# Mutations in a nanobody against a Bacteroidales nucleotidyltransferase domain-containing protein

Target sequence: MDRRTLTRDEALELVRKYKRVISARFDVEPKVMMFGSYSKGYANPDSDIDVAVIVPTYGDSKFEISKKLWRDVREVSFLIEPVLMAEDRQSPLYHDVMRTGVAV

Starting nanobody, numbered sequentially rather than by an antibody scheme: QVQLVETGGGLVQAGGSLRLSCAASGSTSGIVRTGWFRQAPGKEREFVATIVWIVGLTYYADSVKGRFTISRDNGKNMVYLQMHSLKPEDTAIYYCAAKSVDISITGRRTRYWGQGTQVTVSS

Backbone model:
């Protein structure tokens, strides 16, 4: 019956592994940041591990890159929810991630 | 806002089958993934299965792998949990859950839950 919340360090280790897995897809290593409840300290057993994958630009390829990022989740943990972001298209979420997220 | 309604629960003998359905309505364009969780009396809610809408990838808890199949109807906002080889240990309230992203400028992420449907497996 016992299902527990990962510790913040356990979640970060999964995010580091995810960064290693996805980095092969990019010529320049992306910035990878954990955000959301694990970053802010209120995770519970139902929480996903929210992961920002930040590139300089994705041009018209956001959908195709995002699909590959989702496929790579299975190599690490289905708790991971990847979110592709670009520095040339900064959103309110991008700014929240930069303010409150944890870089790996 | 997203509303989720589960149907298909009921009483079934061990070894039997049931198909649960989850209908999503409201602001569904932002849904990233939908899944099923379950909660037996006196136990914490546990993950059962999930499907990622963009790519159709599925994931299962070890306890149900090989017996349960999650699927999505591409033409509808419907997600199904086909359950086979049911055991008394599968008895629980089954909840549909969805994680949605506000596709406006906020990008806010919200998890929505249905009210649940009872599955009872008798020996």
């Amino acid at each position: 019956m016992d299902r527990r919340t990962l510790t913040r360090d356990e979640a970060l280790e999964l995010v580091r592994k995810y960064k290693r897995v996805i980095s092969a897809r990019f010529d320049v290593e992306p910035k990878v940041m954990m955000f959301g409840s694990y970053s802010k300290g209120y995770a519970n057993p139902d929480s996903d591990i929210d992961v920002a994958v930040i590139v300089p630009t994705y041009g018209d390829s956001k959908f195709e890159i995002s699909k590959k990022l989702w496929r790579d989740v299975r190599e690490v943990s289905f708790l991971i929810e990847p979110v592709l972001m670009a520095e040339d298209r900064q959103s309110p979420l991008y700014h929240d991630v930069m303010r409150t997220g944890v870089a790996v | 806002q997203v509303q989720l309604v589960e149907t298909g629960g009921g009483l079934v003998q061990a070894g039997g089958s049931l198909r649960l359905s989850c209908a999503a309505s409201g602001s569904t364009s932002g849904i990233v993934r939908t899944g099923w969780f379950r909660q037996a009396p006196g136990k914490e809610r546990e993950f059962v299965a999930t499907i990622v809408w963009i790519v159709g990838l599925t994931y299962y808890a070890d306890s149900v792998k090989g017996r349960f199949t999650i699927s999505r109807d591409n033409g509808k906002n419907m997600v199904y949990l086909q359950m086979h080889s049911l055991k008394p240990e599968d008895t629980a309230i089954y909840y549909c859950a969805a994680k949605s992203v506000d596709i406006s400028i906020t990008g806010r992420r919200t998890r929505y839950w249905g009210q649940g449907t009872q599955v009872t497996v008798s020996s």

All structures and binding effects here are computed rather than measured, and they may be mistaken.

## R33N and R109G

This variant changes R to N at position 33 in CDR1 and R to G at position 109 in CDR3. R33 forms a salt bridge with target D48, packs against W70 and hydrogen-bonds to the F78 backbone. R109 pairs with target D50 and E81 and rests against F35.

The variant is predicted to be a far weaker binder than the starting design, which remains the working design. No reliable complex emerges. Removing two positive charges from an acidic surface is the likely cause, though their shares cannot be separated.

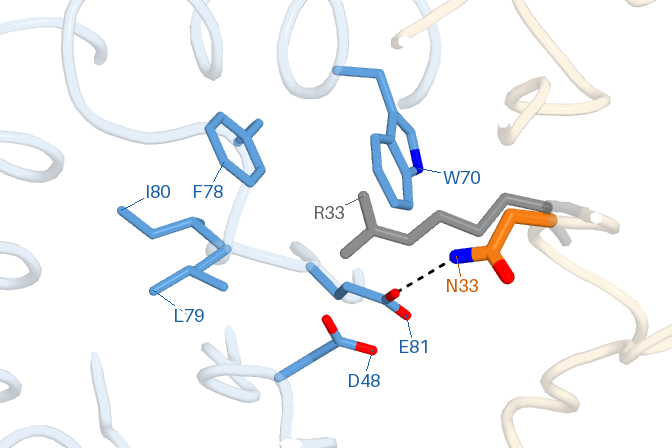
R to N at binder position 33 near target D48, W70, F78 and E81, with the old side chain gray, the new one orange and target residues blue. Dashes in these pictures mark polar contacts in a single prediction; the description keeps to bonds found in a majority of the models.

## R33Y

Here the only mutation is R to Y at position 33, the binder residue touching target D48, W70 and F78. The predicted consequence is weakened binding, and R33 stays.

The model cannot place this variant with confidence. Tyrosine offers a ring to pack with but no charge for D48, which suggests that bulk alone cannot replace this arginine.

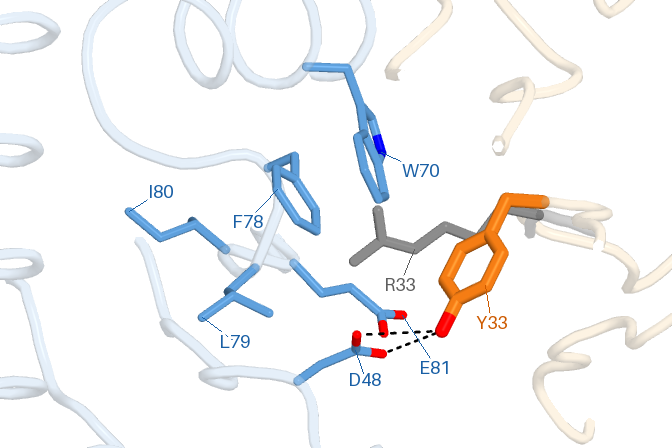
R to Y at binder position 33, with target D48, W70, F78 and E81.

## I105V

The mutation I to V at position 105 shortens a CDR3 side chain that only grazes target P92. In the model, it seems to leave complex formation unaffected, and it is not adopted.

V105 has no consistent target contact. Binder K99 gains packing against target D48, while binder R109 loses it against F35. Position 105 appears to be peripheral.

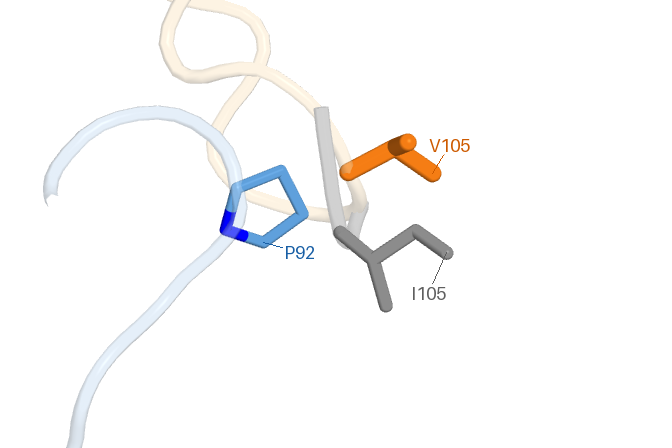
I to V at binder position 105, with target P92.

## V32F, R33L, V52T and I54A

The mutations are V to F at position 32, R to L at 33, V to T at 52 and I to A at 54. In CDR1, V32 brushes target E81 and R33 holds D48, W70 and F78. In CDR2, V52 packs against target W70, and I54 against F63, K67 and W70.

With these mutations, the binder is expected to bind much worse, and all are dropped. No dependable pose is found. Losing R33 fits the earlier results, but the other three changes could also contribute.

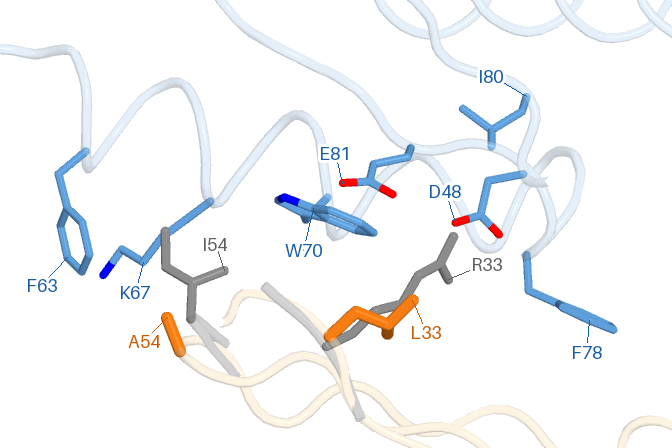
R to L at binder position 33 and I to A at 54, laid onto the earlier design's pose, with target D48, F63, K67, W70 and F78.

## Y59M and I105V

This variant combines Y to M at position 59 in CDR2 with I to V at position 105. Y59 lies against target R74 and F78, and I105 skims P92. The prediction is probably indistinguishable from that for the working design, which stands.

M59 keeps both contacts and adds target V73, while V105 again has no steady partner. A flexible nonpolar chain seems able to cover this patch about as well as a ring.

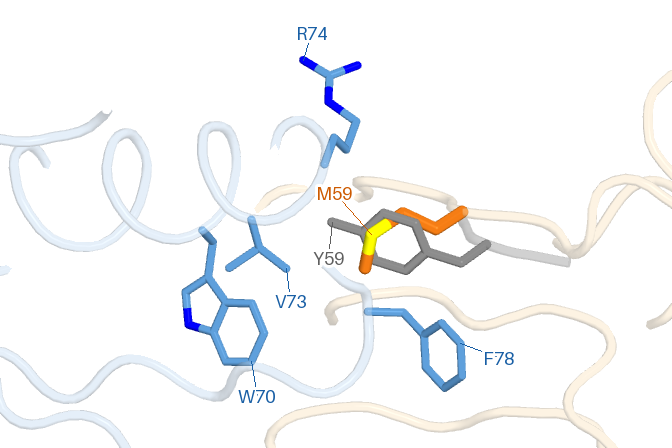
Y to M at binder position 59, with target W70, V73, R74 and F78.

## I105L and R109S

The mutations are I to L at position 105, near target P92, and R to S at position 109, which contacts target F35, D50 and E81. The variant likely ranks below the working design in predicted binding and is set aside.

Its pose is uncertain. Since position 105 tolerates valine, suspicion falls on the lost salt bridges of R109, although leucine is not tested alone.

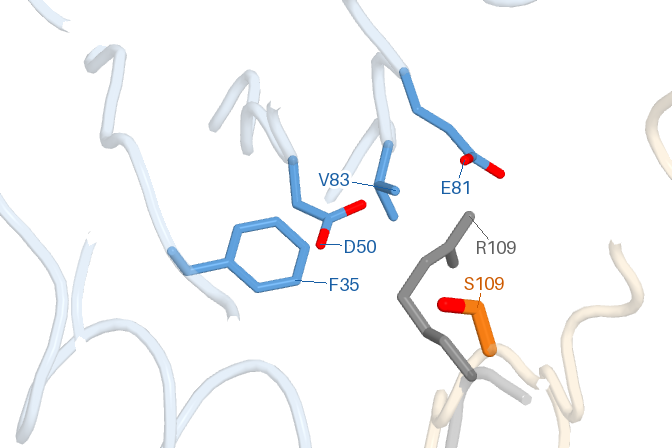
R to S at binder position 109, with target F35, D50, E81 and V83.

## I105T

Changing I to T at position 105 puts a polar group at the binder's light contact with target P92. The variant is predicted to be neither stronger nor weaker, so I105 remains.

T105 grazes P92 too, and a backbone hydrogen bond between binder framework residue R45 and target R3 disappears. Neither that bond nor polarity at 105 seems to matter much.

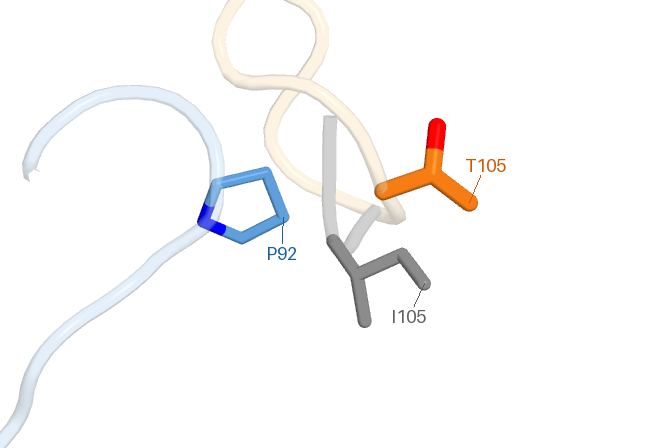
I to T at binder position 105, with target P92.

## I54S and K99R

This variant changes I to S at position 54 and K to R at position 99. I54 packs against target F63, K67 and W70, while K99 in CDR3 forms salt bridges with target D48, D50 and E81. The computed consequence is strengthened binding, and this becomes the working design.

R99 keeps all three bridges and adds packing against D48, whereas S54 only brushes F63 and W70. Binder V55 now reaches target F63, the T58 backbone hydrogen-bonds to target R74, and Y59 to the target W70 backbone. Arginine's broad charged group may suit the acidic cluster, or serine may let CDR2 settle differently. Neither mutation is isolated.

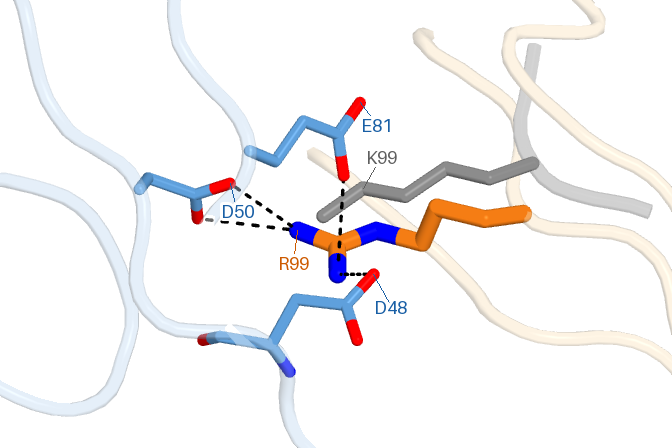
K to R at binder position 99, with target D48, D50 and E81.

## R99F

The mutation R to F at position 99 puts an aromatic ring where the binder meets target D48, D50 and E81. Relative to the working design, it is predicted to strongly disfavor complex formation, and R99 stays.

No trustworthy pose results. Phenylalanine would crowd the carboxylates without balancing their charge, so this position probably needs a cation.

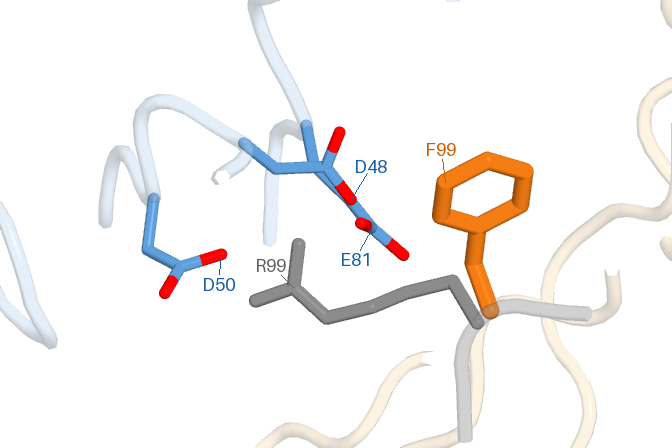
R to F at binder position 99, with target D48, D50 and E81.

## T58Q

Next is T to Q at position 58, a CDR2 residue whose backbone hydrogen-bonds to target R74. With this mutation, the binder is expected to bind equally well, and T58 is retained.

Q58 makes the same bond, presumably because a backbone contact depends little on the side chain.

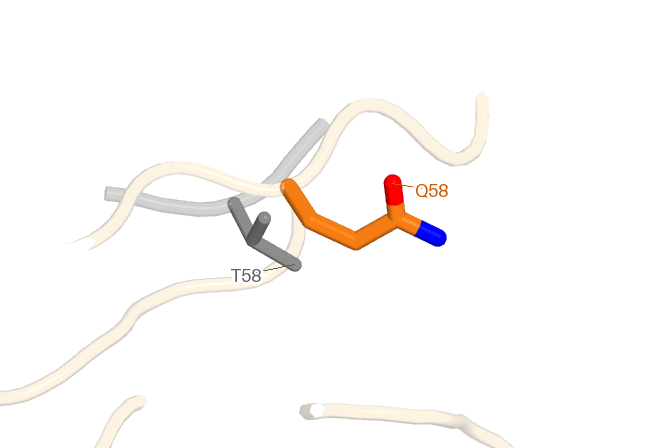
T to Q at binder position 58, with no target residue close enough to be drawn.

## V55F

The mutation V to F at position 55 enlarges a CDR2 residue that packs against target F63, K67 and W70. The model rates it probably tighter than the working design, and it is carried forward.

F55 keeps these contacts and adds target S66, although binder R109 loses its salt bridge to D50. The ring likely covers more of this helical face, where two aromatics and the lysine's hydrocarbon stem offer nonpolar surface.

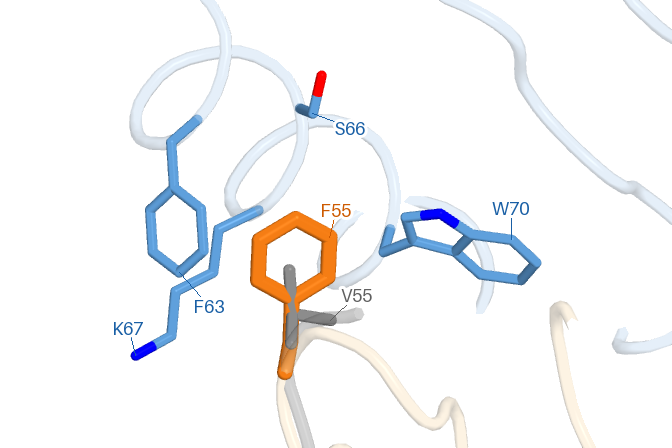
V to F at binder position 55, with target F63, S66, K67 and W70.

## T34V

Changing T to V at position 34 swaps a hydroxyl for a methyl in a CDR1 residue with no regular target contact. The variant likely ranks alongside the working design in predicted binding and is not taken up here.

V34 also stays clear of the target, consistent with a neutral exchange of similar shapes.

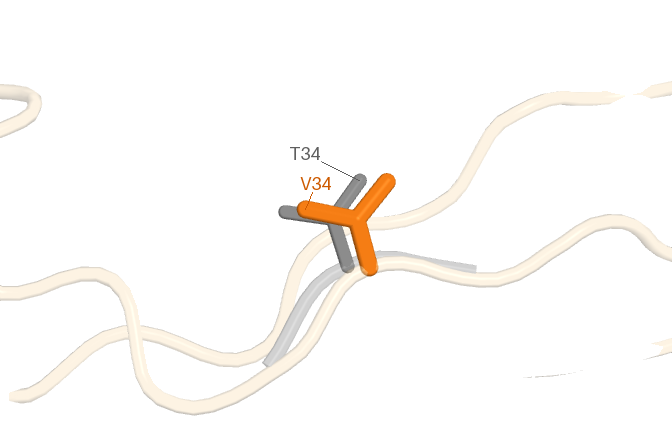
T to V at binder position 34, with no target residue near enough to be drawn.

## L57M, T58H, Y59F and R111N

The mutations are L to M at position 57, T to H at 58, Y to F at 59 and R to N at 111. L57 packs against target W70 and R71, the T58 backbone binds R74, and Y59 covers V73, R74 and F78. R111 in CDR3 pairs with target D48 and hydrogen-bonds to the D46 backbone.

This variant is predicted to be the weaker binder, so the working design stands. The CDR2 contacts survive, with M57 adding target K67 and F59 adding W70, but N111 merely grazes D46. The lost interactions at 111 are the most plausible cause, though none of the four is isolated.

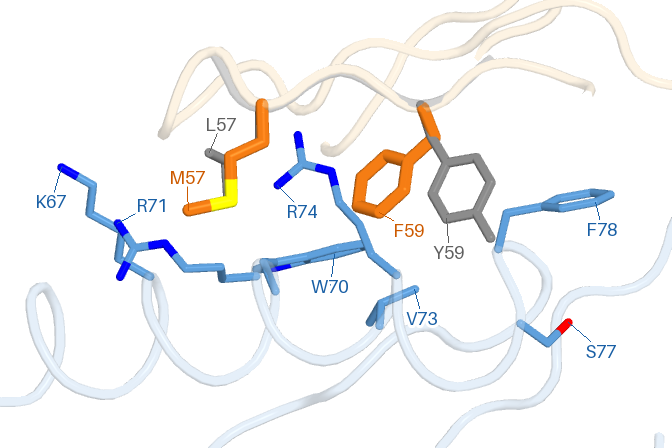
Y to F at binder position 59 and L to M at 57, with target K67, W70, R71, V73, R74 and F78.

## R111K

The mutation R to K at position 111 changes the cation that meets target D48 and the D46 backbone. The predicted consequence is strengthened binding, and K111 joins the working design.

Lysine keeps both interactions, and binder R33 gains a hydrogen bond to the target L79 backbone. The smaller charged group may let its neighbors fit better, but the contacts explain the gain only partly.

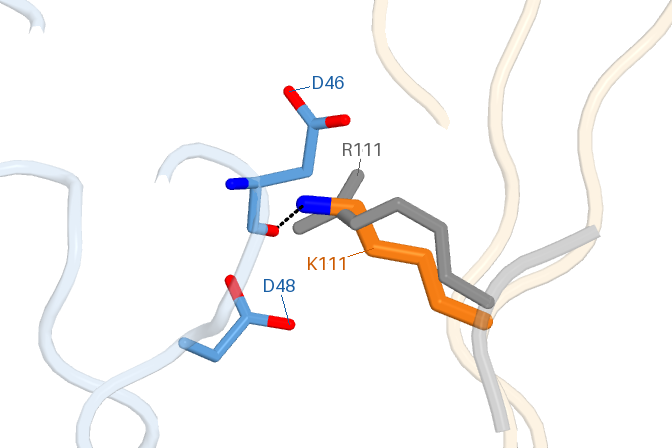
R to K at binder position 111, with target D46 and D48.

## L57P and R99K

This variant changes L to P at position 57, which packs against target W70 and R71, and R to K at position 99, which bridges target D48, D50 and E81. In the model, the pair seems to strongly disfavor complex formation, and both are discarded.

P57 leaves W70 and only skims R71 and R74. K99 keeps its salt bridges but loses packing against D48, while binder V32 gains packing against E81. Proline's lost contacts and constrained backbone are the likelier culprit, since lysine served at 99 in the starting design, but both may count.

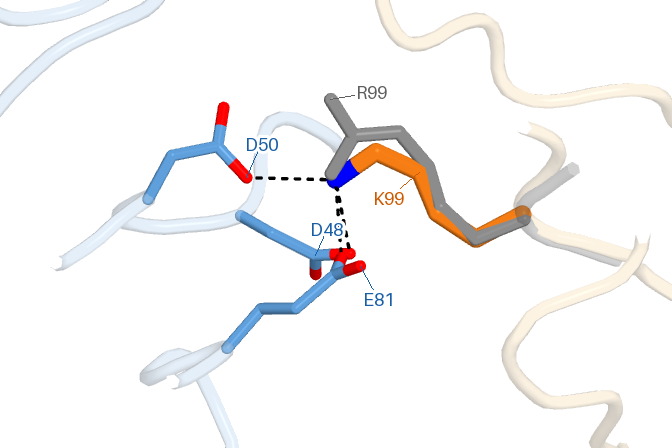
R to K at binder position 99, with target D48, D50 and E81.

## V32H and L57E

The mutations are V to H at position 32 and L to E at position 57. Both old residues pack against target W70, and L57 also against R71. With this pair, the binder is expected to bind much worse, and neither is kept.

H32 hydrogen-bonds to target E81, and E57 forms salt bridges with R71 and R74. However, both leave W70, and binder R33 loses hydrogen bonds to the target L79 and I80 backbone. The new polar contacts apparently fail to repay these losses.

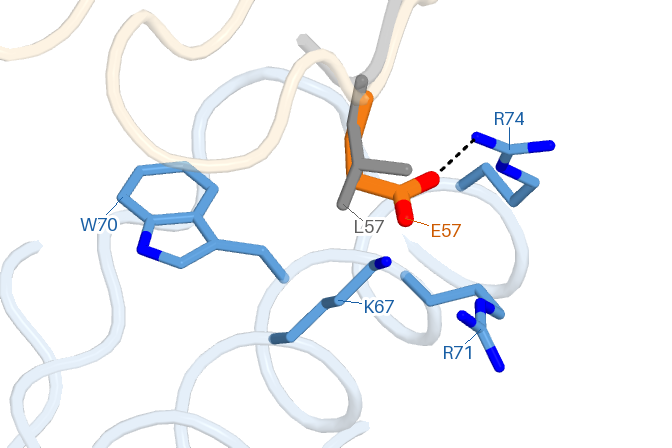
L to E at binder position 57, with target K67, W70, R71 and R74.

## L57D

Here L to D at position 57 alone puts an acid where leucine packs against target W70 and R71. The model rates it probably looser than the working design, so L57 stays.

D57 forms a salt bridge with target R74 but gives up both packing contacts. Despite the basic neighbors, this position seems to prefer nonpolar bulk, as the proline and glutamate variants also suggest.

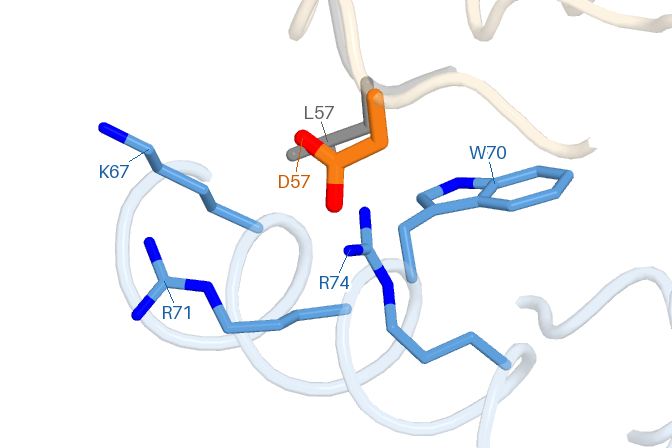
L to D at binder position 57, with target K67, W70, R71 and R74.

## V32I, T34V, S54I and L57I

The mutations are V to I at position 32, T to V at 34, S to I at 54 and L to I at 57. V32 packs against target W70, T34 has no steady partner, S54 brushes F63, and L57 rests on W70 and R71. The variant likely ranks above the working design in predicted binding and replaces it.

I32 adds target E81 and I57 adds K67, both keeping W70, and binder Y59 now packs against W70 too. V34 still has no consistent contact, and the restored I54 only grazes F63. Fuller packing around W70 is a reasonable explanation, though no single mutation can be credited.

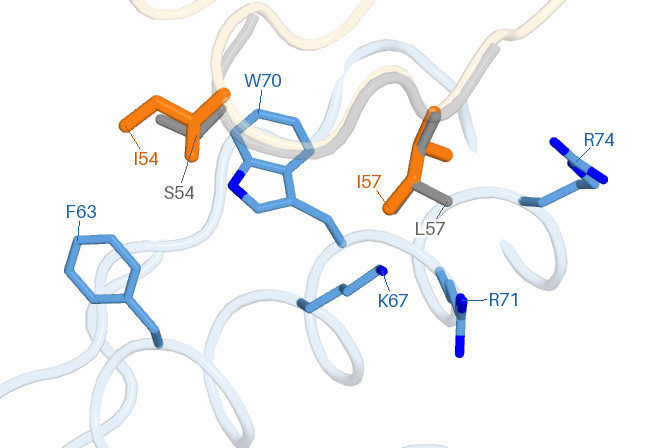
L to I at binder position 57 and S to I at 54, with target F63, K67, W70, R71 and R74.

## The resulting design

This last variant is the best overall, with a confidently modelled interface and far better predicted binding than the start. It carries I32, V34, F55, I57, R99 and K111.

Final sequence: QVQLVETGGGLVQAGGSLRLSCAASGSTSGIIRVGWFRQAPGKEREFVATIVWIFGITYYADSVKGRFTISRDNGKNMVYLQMHSLKPEDTAIYYCAARSVDISITGRRTKYWGQGTQVTVSS

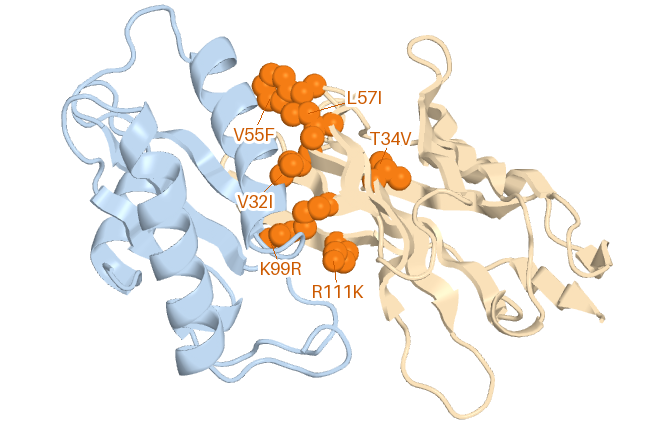
The whole final complex, with the target pale blue, the binder pale orange and side chains that differ from the start as orange spheres.

## What the target wants

The predictions favor positive charges facing target D46, D48, D50 and E81. Binder R33 and R99 belong there, and lysine outperforms arginine at 111. R109 is worth keeping, although its replacements are only tested alongside other mutations. Binder framework residues R45 and W113 also meet D46.

Around the target helix bearing W70, the predictions favor nonpolar packing: phenylalanine at binder position 55, aliphatic side chains at 32, 52 and 57, and tyrosine or methionine at 59. Positions 34, 58 and 105 tolerate the substitutions tested singly.

The predictions argue against neutralizing the binder's interface cations, against proline or acids at 57, and against trading contact with target W70 for new salt bridges.